Designing a minibinder for a rice HTH OST-type domain

The target is the HTH OST-type domain of putative zinc finger CCCH domain-containing protein 51 from Oryza sativa subsp. japonica.

Target sequence: SLSKLDMEIRELLIGIPPPVAVDRLPSMYFEKYGKPLRPDGWLTESQQHGRTGCSLTSLLMGLNTIRVVEREHGQYHVVLVE

Starting binder: MPLAGMTPAELEAEIERLFRILLGLQRERRRLEREIAESGDSAERRRLEREAERAEREYQRILARFREVIAAAA

Backbone model:
């Protein structure tokens, strides 16, 4: 279920000025929760080598608490949904 | 396409397909918003606003399907 991830991302973003670059989320998530931000069963870190945010951006787009927006040429950001 | 019987590879392909559609709709909505902001004619502005509403409805429809596929793949 994605419900736990949805809650964790919401908690991570509360109090942080929007928008937040998707590329920053893995380090922020690791610092707060002590675990890597990975889609369960989707891609391994080796399969994601040399790519930023493509599979992660897809997962995030499916969450209910945030909206993924494209700023420039594949530069994705998230904002909390009010 | 029904989710029952889709393999993991088919689900991943559907996720990628829907993701591209969602991005396209966001880009269309952003373009329309710029045109609305630049419009000086009220009739043209209203037409553009209706187009933006249609794009948003389609975005929400595709997003609902996308969430179903994501949940099935998780």
């Amino acid at each position: 279920s994605l419900s736990k991830l949805d809650m964790e991302i919401r908690e991570l973003l509360i109090g942080i000025p929007p928008p937040v670059a998707v590329d920053r989320l893995p380090s922020m998530y690791f610092e707060k929760y002590g675990k890597p931000l990975r889609p369960d069963g989707w891609l391994t870190e080796s399969q994601q080598h040399g790519r930023t945010g493509c599979s992660l951006t897809s997962l995030l787009m499916g969450l209910n608490t945030i909206r993924v927006v494209e700023r420039e040429h594949g530069q994705y950001h998230v904002v909390l949904v009010e | 396409m029904p989710l029952a019987g889709m393999t993991p590879a088919e689900l991943e392909a559907e996720i990628e397909r829907l993701f591209r559609i969602l991005l396209g709709l966001q880009r269309e909505r952003r373009r329309l918003e710029r045109e609305i902001a630049e419009s000086g004619d009220s009739a043209e502005r209203r037409r553009l606003e209706r187009e933006a509403e249609r794009a948003e409805r389609e975005y929400q429809r595709i997003l609902a399907r996308f969430r179903e596929v994501i949940a099935a793949a998780a």

All structures and effects of swaps described here are computed predictions, not measurements.

Q: Is the L3V, F66Y, A71R variant expected to bind the target less well than the starting binder?

A: No; far better binding is expected, and it becomes the current lead. On the binder's second helix, Tyr66 keeps phenylalanine's contacts with target Met61 and Gly62 and adds a hydrogen bond to the Ser58 backbone. Arg71 reaches target Leu2, which alanine does not, while loop position 3 makes no lasting contact. Either new interaction could contribute.

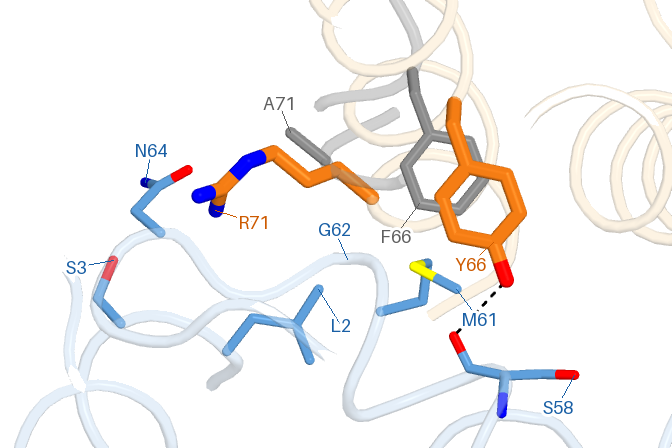
F66Y and A71R near target Leu2, Ser58, Met61 and Gly62, with old side chains gray, new ones orange and target residues blue. Each close-up shows one of several predicted models, with close polar atoms joined by dashes; a bond that most other predictions lack is treated as absent in the text.

Q: Is the E12R, Y66K variant predicted to bind more strongly than the current lead?

A: No, it is predicted to bind far more weakly, and cannot be placed reliably. In the lead, first-helix Glu12 hydrogen-bonds to target Ser46, and Tyr66 lies against target Met61 and Gly62. Trading that ring for a flexible, charged lysine is a plausible cause.

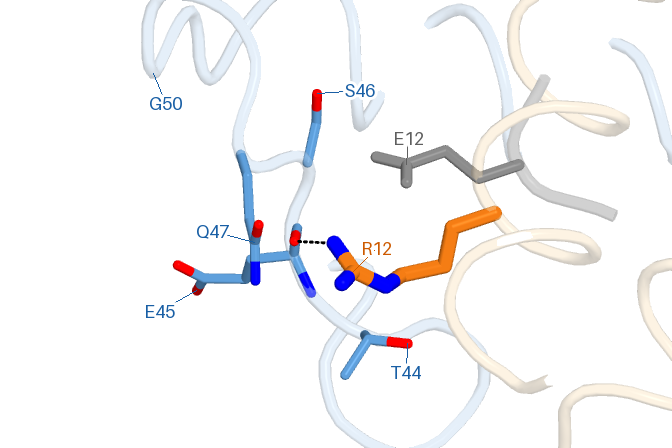
E12R beside target Glu45, Ser46 and Gln47.

Q: Do R30H, R67N and R71N improve predicted binding?

A: No, they make it far worse, leaving the binder's placement uncertain. The lead's Arg30 hydrogen-bonds to the target's Glu70 backbone, Arg67 to its Asn64 and Leu63 backbone, and Arg71 touches its Leu2. The shorter replacements may not span those distances.

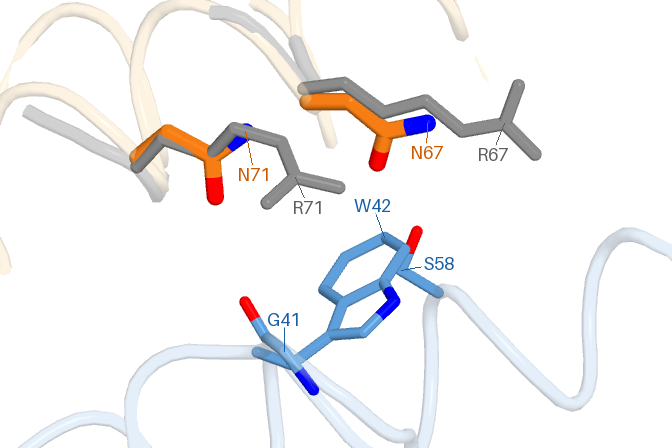
R67N and R71N, with the old binder overlaid on the new pose, near target Gly41, Trp42 and Ser58.

Q: Is weaker binding expected with A43G and E68R?

A: No; slightly better binding is expected, so both swaps are kept. Neither second-helix position holds a steady contact before or after, and the contacts do not explain the gain.

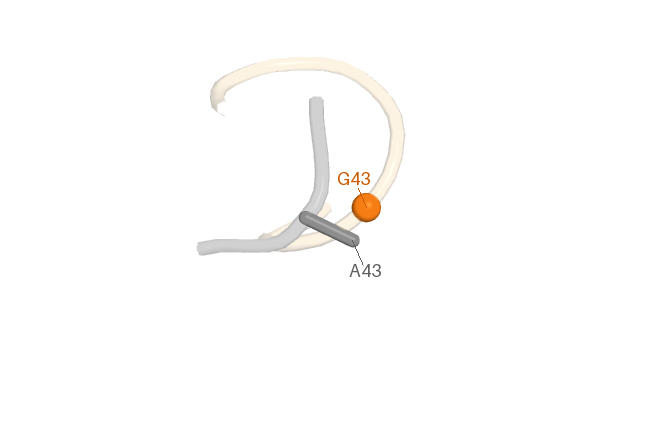
A43G, with no target residue close enough to draw.

Q: Is the E16D, E33L, I70F variant predicted to bind more strongly?

A: No, it is predicted to bind more weakly. Asp16 loses glutamate's contact with target Thr52, and position 33 stays off the interface. Where Ile70 only grazes the target, Phe70 meets its Leu2, Trp42, Ser58 and Leu59. Extra hydrophobic contact does not guarantee a better design.

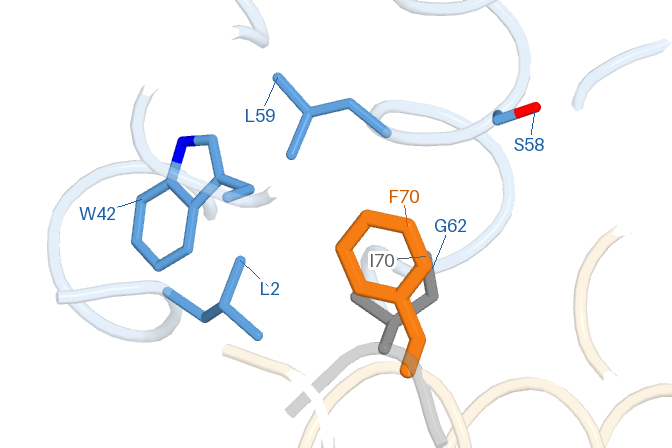
I70F among target Leu2, Trp42, Ser58 and Leu59.

Q: Do I15L and F19S improve modelled binding?

A: No, they make it much worse, and no dependable complex emerges. On the lead's first helix, Ile15 has no stable partner, but Phe19 covers target Thr57, Ser58, Met61 and Tyr76. A small, polar serine probably leaves that patch unfilled.

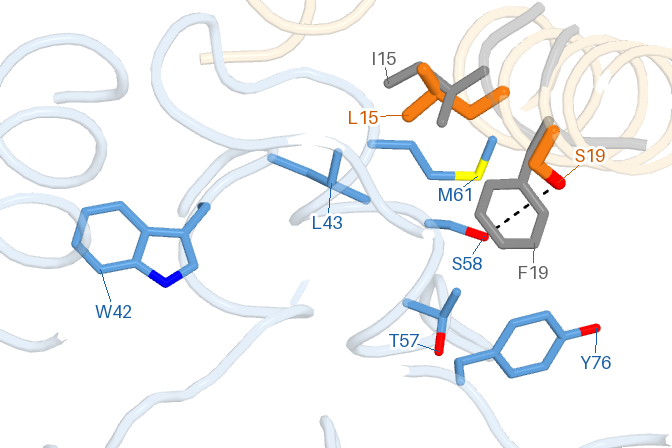
F19S and I15L near target Trp42, Thr57, Ser58, Met61 and Tyr76.

Q: Is the Y59I, R67I variant expected to bind less well than the current lead?

A: Yes, far weaker binding is expected, with no trustworthy docking position. The lead's Tyr59 only brushes the target, whereas its Arg67 makes hydrogen bonds at target Leu63 and Asn64 that an isoleucine side chain cannot. Binder Arg67 is again a suspect, though it does not change alone.

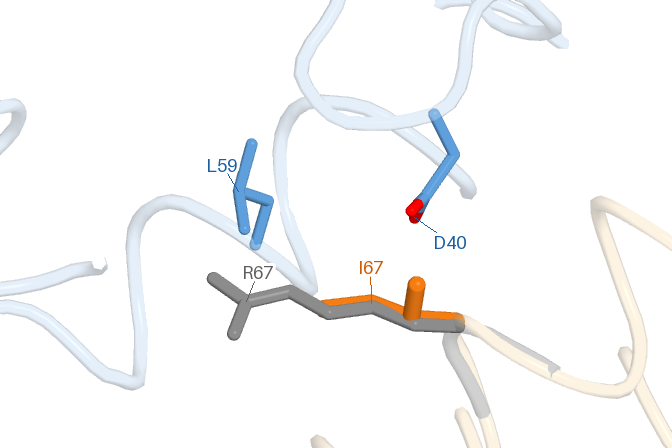
R67I, with the old binder overlaid on the new pose, near target Asp40 and Leu59.

Q: Is the E12R, Q26E variant predicted to bind more strongly?

A: Yes, it appears to, and it becomes the current lead. Binder position 12 goes from skimming target Gln47 to resting against Arg51. On the same helix, Glu26 keeps glutamine's hydrogen bond to the target's Glu70 backbone, drops the one to Val68, and nestles against Val69 and Glu70. Both swaps approach like charges, so simple attraction does not explain the gain. Since E12R is tolerated here, Y66K looks the likelier cause of the earlier loss.

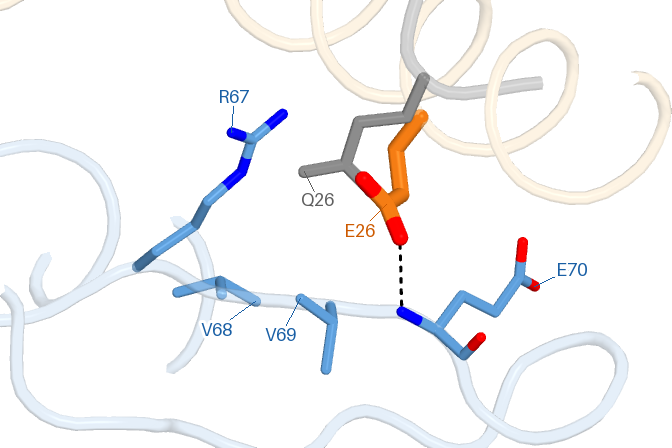
Q26E beside target Arg67, Val68, Val69 and Glu70.

Q: Do R12A and E26N improve computed binding?

A: No, they are roughly neutral, and the lead stands. The binder shifts: Ala12 meets target Gln47 instead of Arg51, while Asn26 touches target Arg67 and bonds to the backbone of Val68 instead of Glu70. These contacts may offset those lost, including binder Arg27's salt bridge to target Glu70.

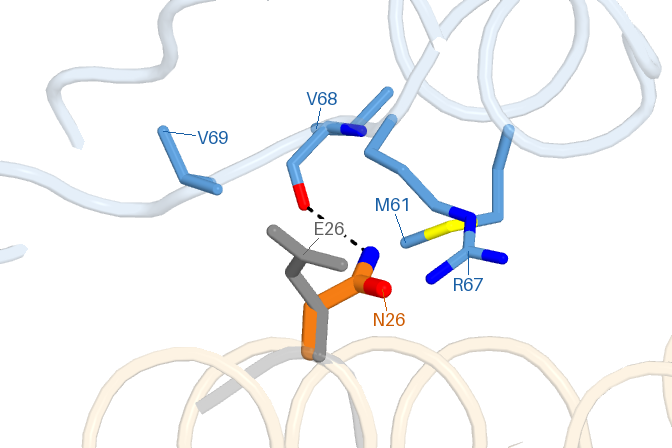
E26N, with the old binder overlaid on the new pose, near target Arg67, Val68 and Val69.

Q: Is weaker binding expected with F19L, E26D and I70F?

A: Yes, weaker binding is expected. Leu19 retains target Ser58 and Met61 but loses Thr57. Asp26 keeps the backbone bond to target Glu70, yet brings its negative charge close to that residue's own. Phe70 trades target Gly62 for Leu43, Ser58 and Leu59. Reduced coverage, repulsion or added bulk could each be responsible.

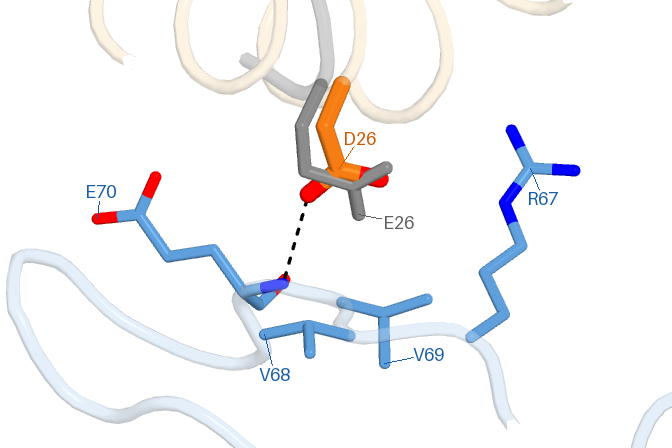
E26D beside target Val69 and Glu70.

Q: Is the R12D, Y66F variant predicted to bind more strongly?

A: No, it is predicted to bind far more weakly. Phe66 occupies the same patch as tyrosine but lacks the hydroxyl that bonds to target Ser58. Position 12 moves from target Arg51 to Thr44, and contacts with target Glu70 are also lost. Together with the first trial, this suggests the hydroxyl matters, although Asp12 may share the blame.

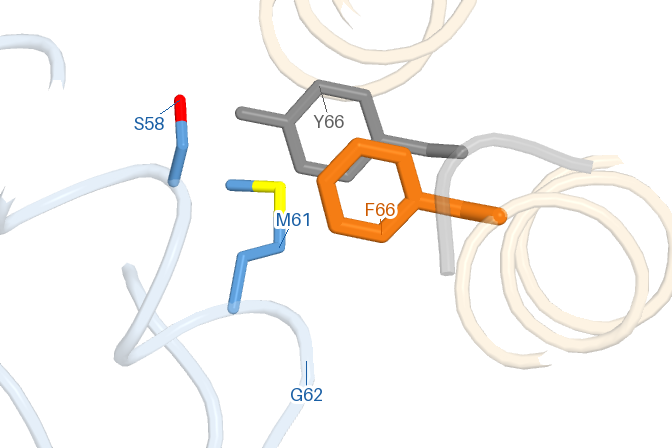
Y66F against target Ser58, Met61 and Gly62.

Q: Do R12K and F19I improve predicted binding?

A: No, they make it far worse. The binder repositions, with Lys12 touching target Gln47 and sitting near the like-charged Arg51. Ile19, like leucine, loses target Thr57, suggesting that a branched side chain substitutes poorly for the broad ring.

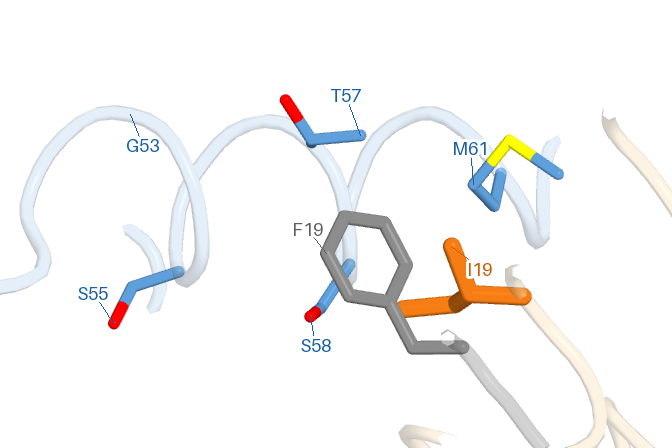
F19I near target Thr57, Ser58 and Met61.

Q: Is the R12A, E26L variant expected to bind less well than the current lead?

A: Yes, weaker binding is expected. Ala12 again exchanges target Arg51 for Gln47. Leu26 contacts target Met61, Val68 and Tyr76 but makes no backbone hydrogen bond, and salt bridges to target Arg67 and Glu70 disappear. Because R12A with Asn26 is roughly neutral, the difference points to leucine: this strand's exposed backbone seems to prefer a polar partner.

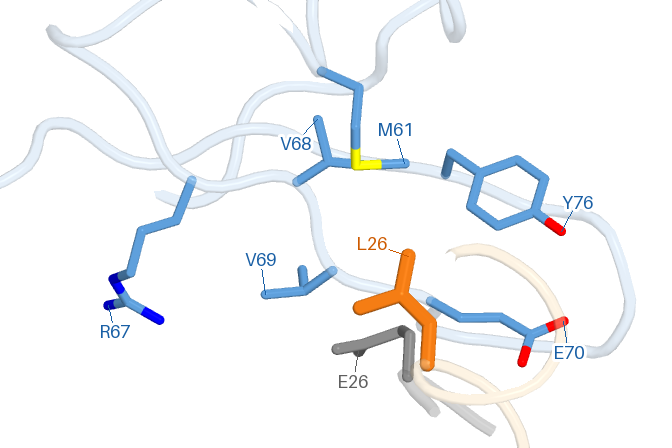
E26L among target Met61, Val68, Glu70 and Tyr76.

Q: Is the R12F, A64R variant predicted to bind more strongly?

A: No, it appears comparable, and neither swap is kept. Phe12 leaves target Arg51 for Trp42 and Gln47, while binder position 64 remains unengaged. Binder Glu26 loses its bond to the target's Glu70 backbone but gains a salt bridge to target Arg67, so the changes may balance.

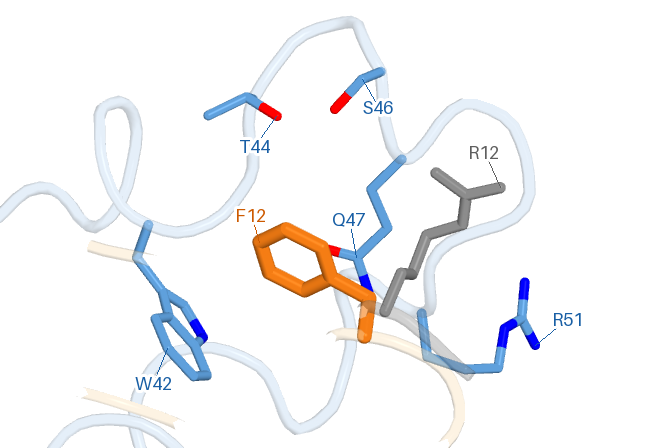
R12F near target Trp42, Gln47 and Arg51.

Q: Do R27Q and A73Y improve modelled binding?

A: Yes, and both join the current lead. Near the end of the second helix, Tyr73 reaches target Trp42 and Cys54, where alanine has no steady contact. Gln27 gives up arginine's salt bridge to target Glu70, and the binder resettles, bringing Phe19 onto target Tyr76 and Leu23 onto target Met61 and Val69. The added nonpolar contact plausibly outweighs the lost bridge, but neither swap is tested alone.

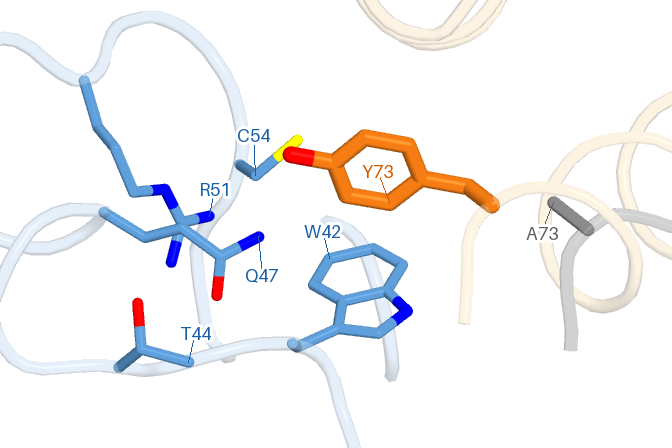
A73Y beside target Trp42 and Cys54.

This last lead is the best overall and is predicted to bind far better than the start. It carries L3V, E12R, Q26E, R27Q, A43G, F66Y, E68R, A71R and A73Y.

Final binder: MPVAGMTPAELRAEIERLFRILLGLEQERRRLEREIAESGDSGERRRLEREAERAEREYQRILARYRRVIRAYA

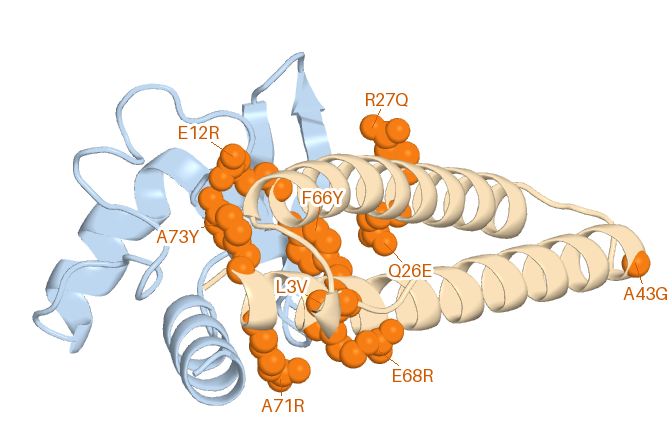
The final complex, with the target pale blue, the binder pale orange and side chains that differ from the start as orange spheres.

The predictions favor a binder that covers the target helix around Ser58, Met61 and Gly62, using phenylalanine at 19 and a hydrogen-bonding tyrosine at 66, supported by Leu22 and Leu23. They favor arginine at binder position 67, which in the final model bonds to the target's Gly62 backbone and pairs with its Asp6. Position 26 suits a polar residue, such as glutamate or asparagine, facing the target strand from Arg67 to Glu70. Arg71 against target Leu2 and Tyr73 against target Trp42 both accompany gains, while position 12 accepts varied side chains.

Since swaps always come in groups, the warnings are inferences. The predictions disfavor removing the ring at binder position 19, the hydroxyl at 66 or the arginine at 67, and placing leucine or aspartate at 26 or phenylalanine at 70.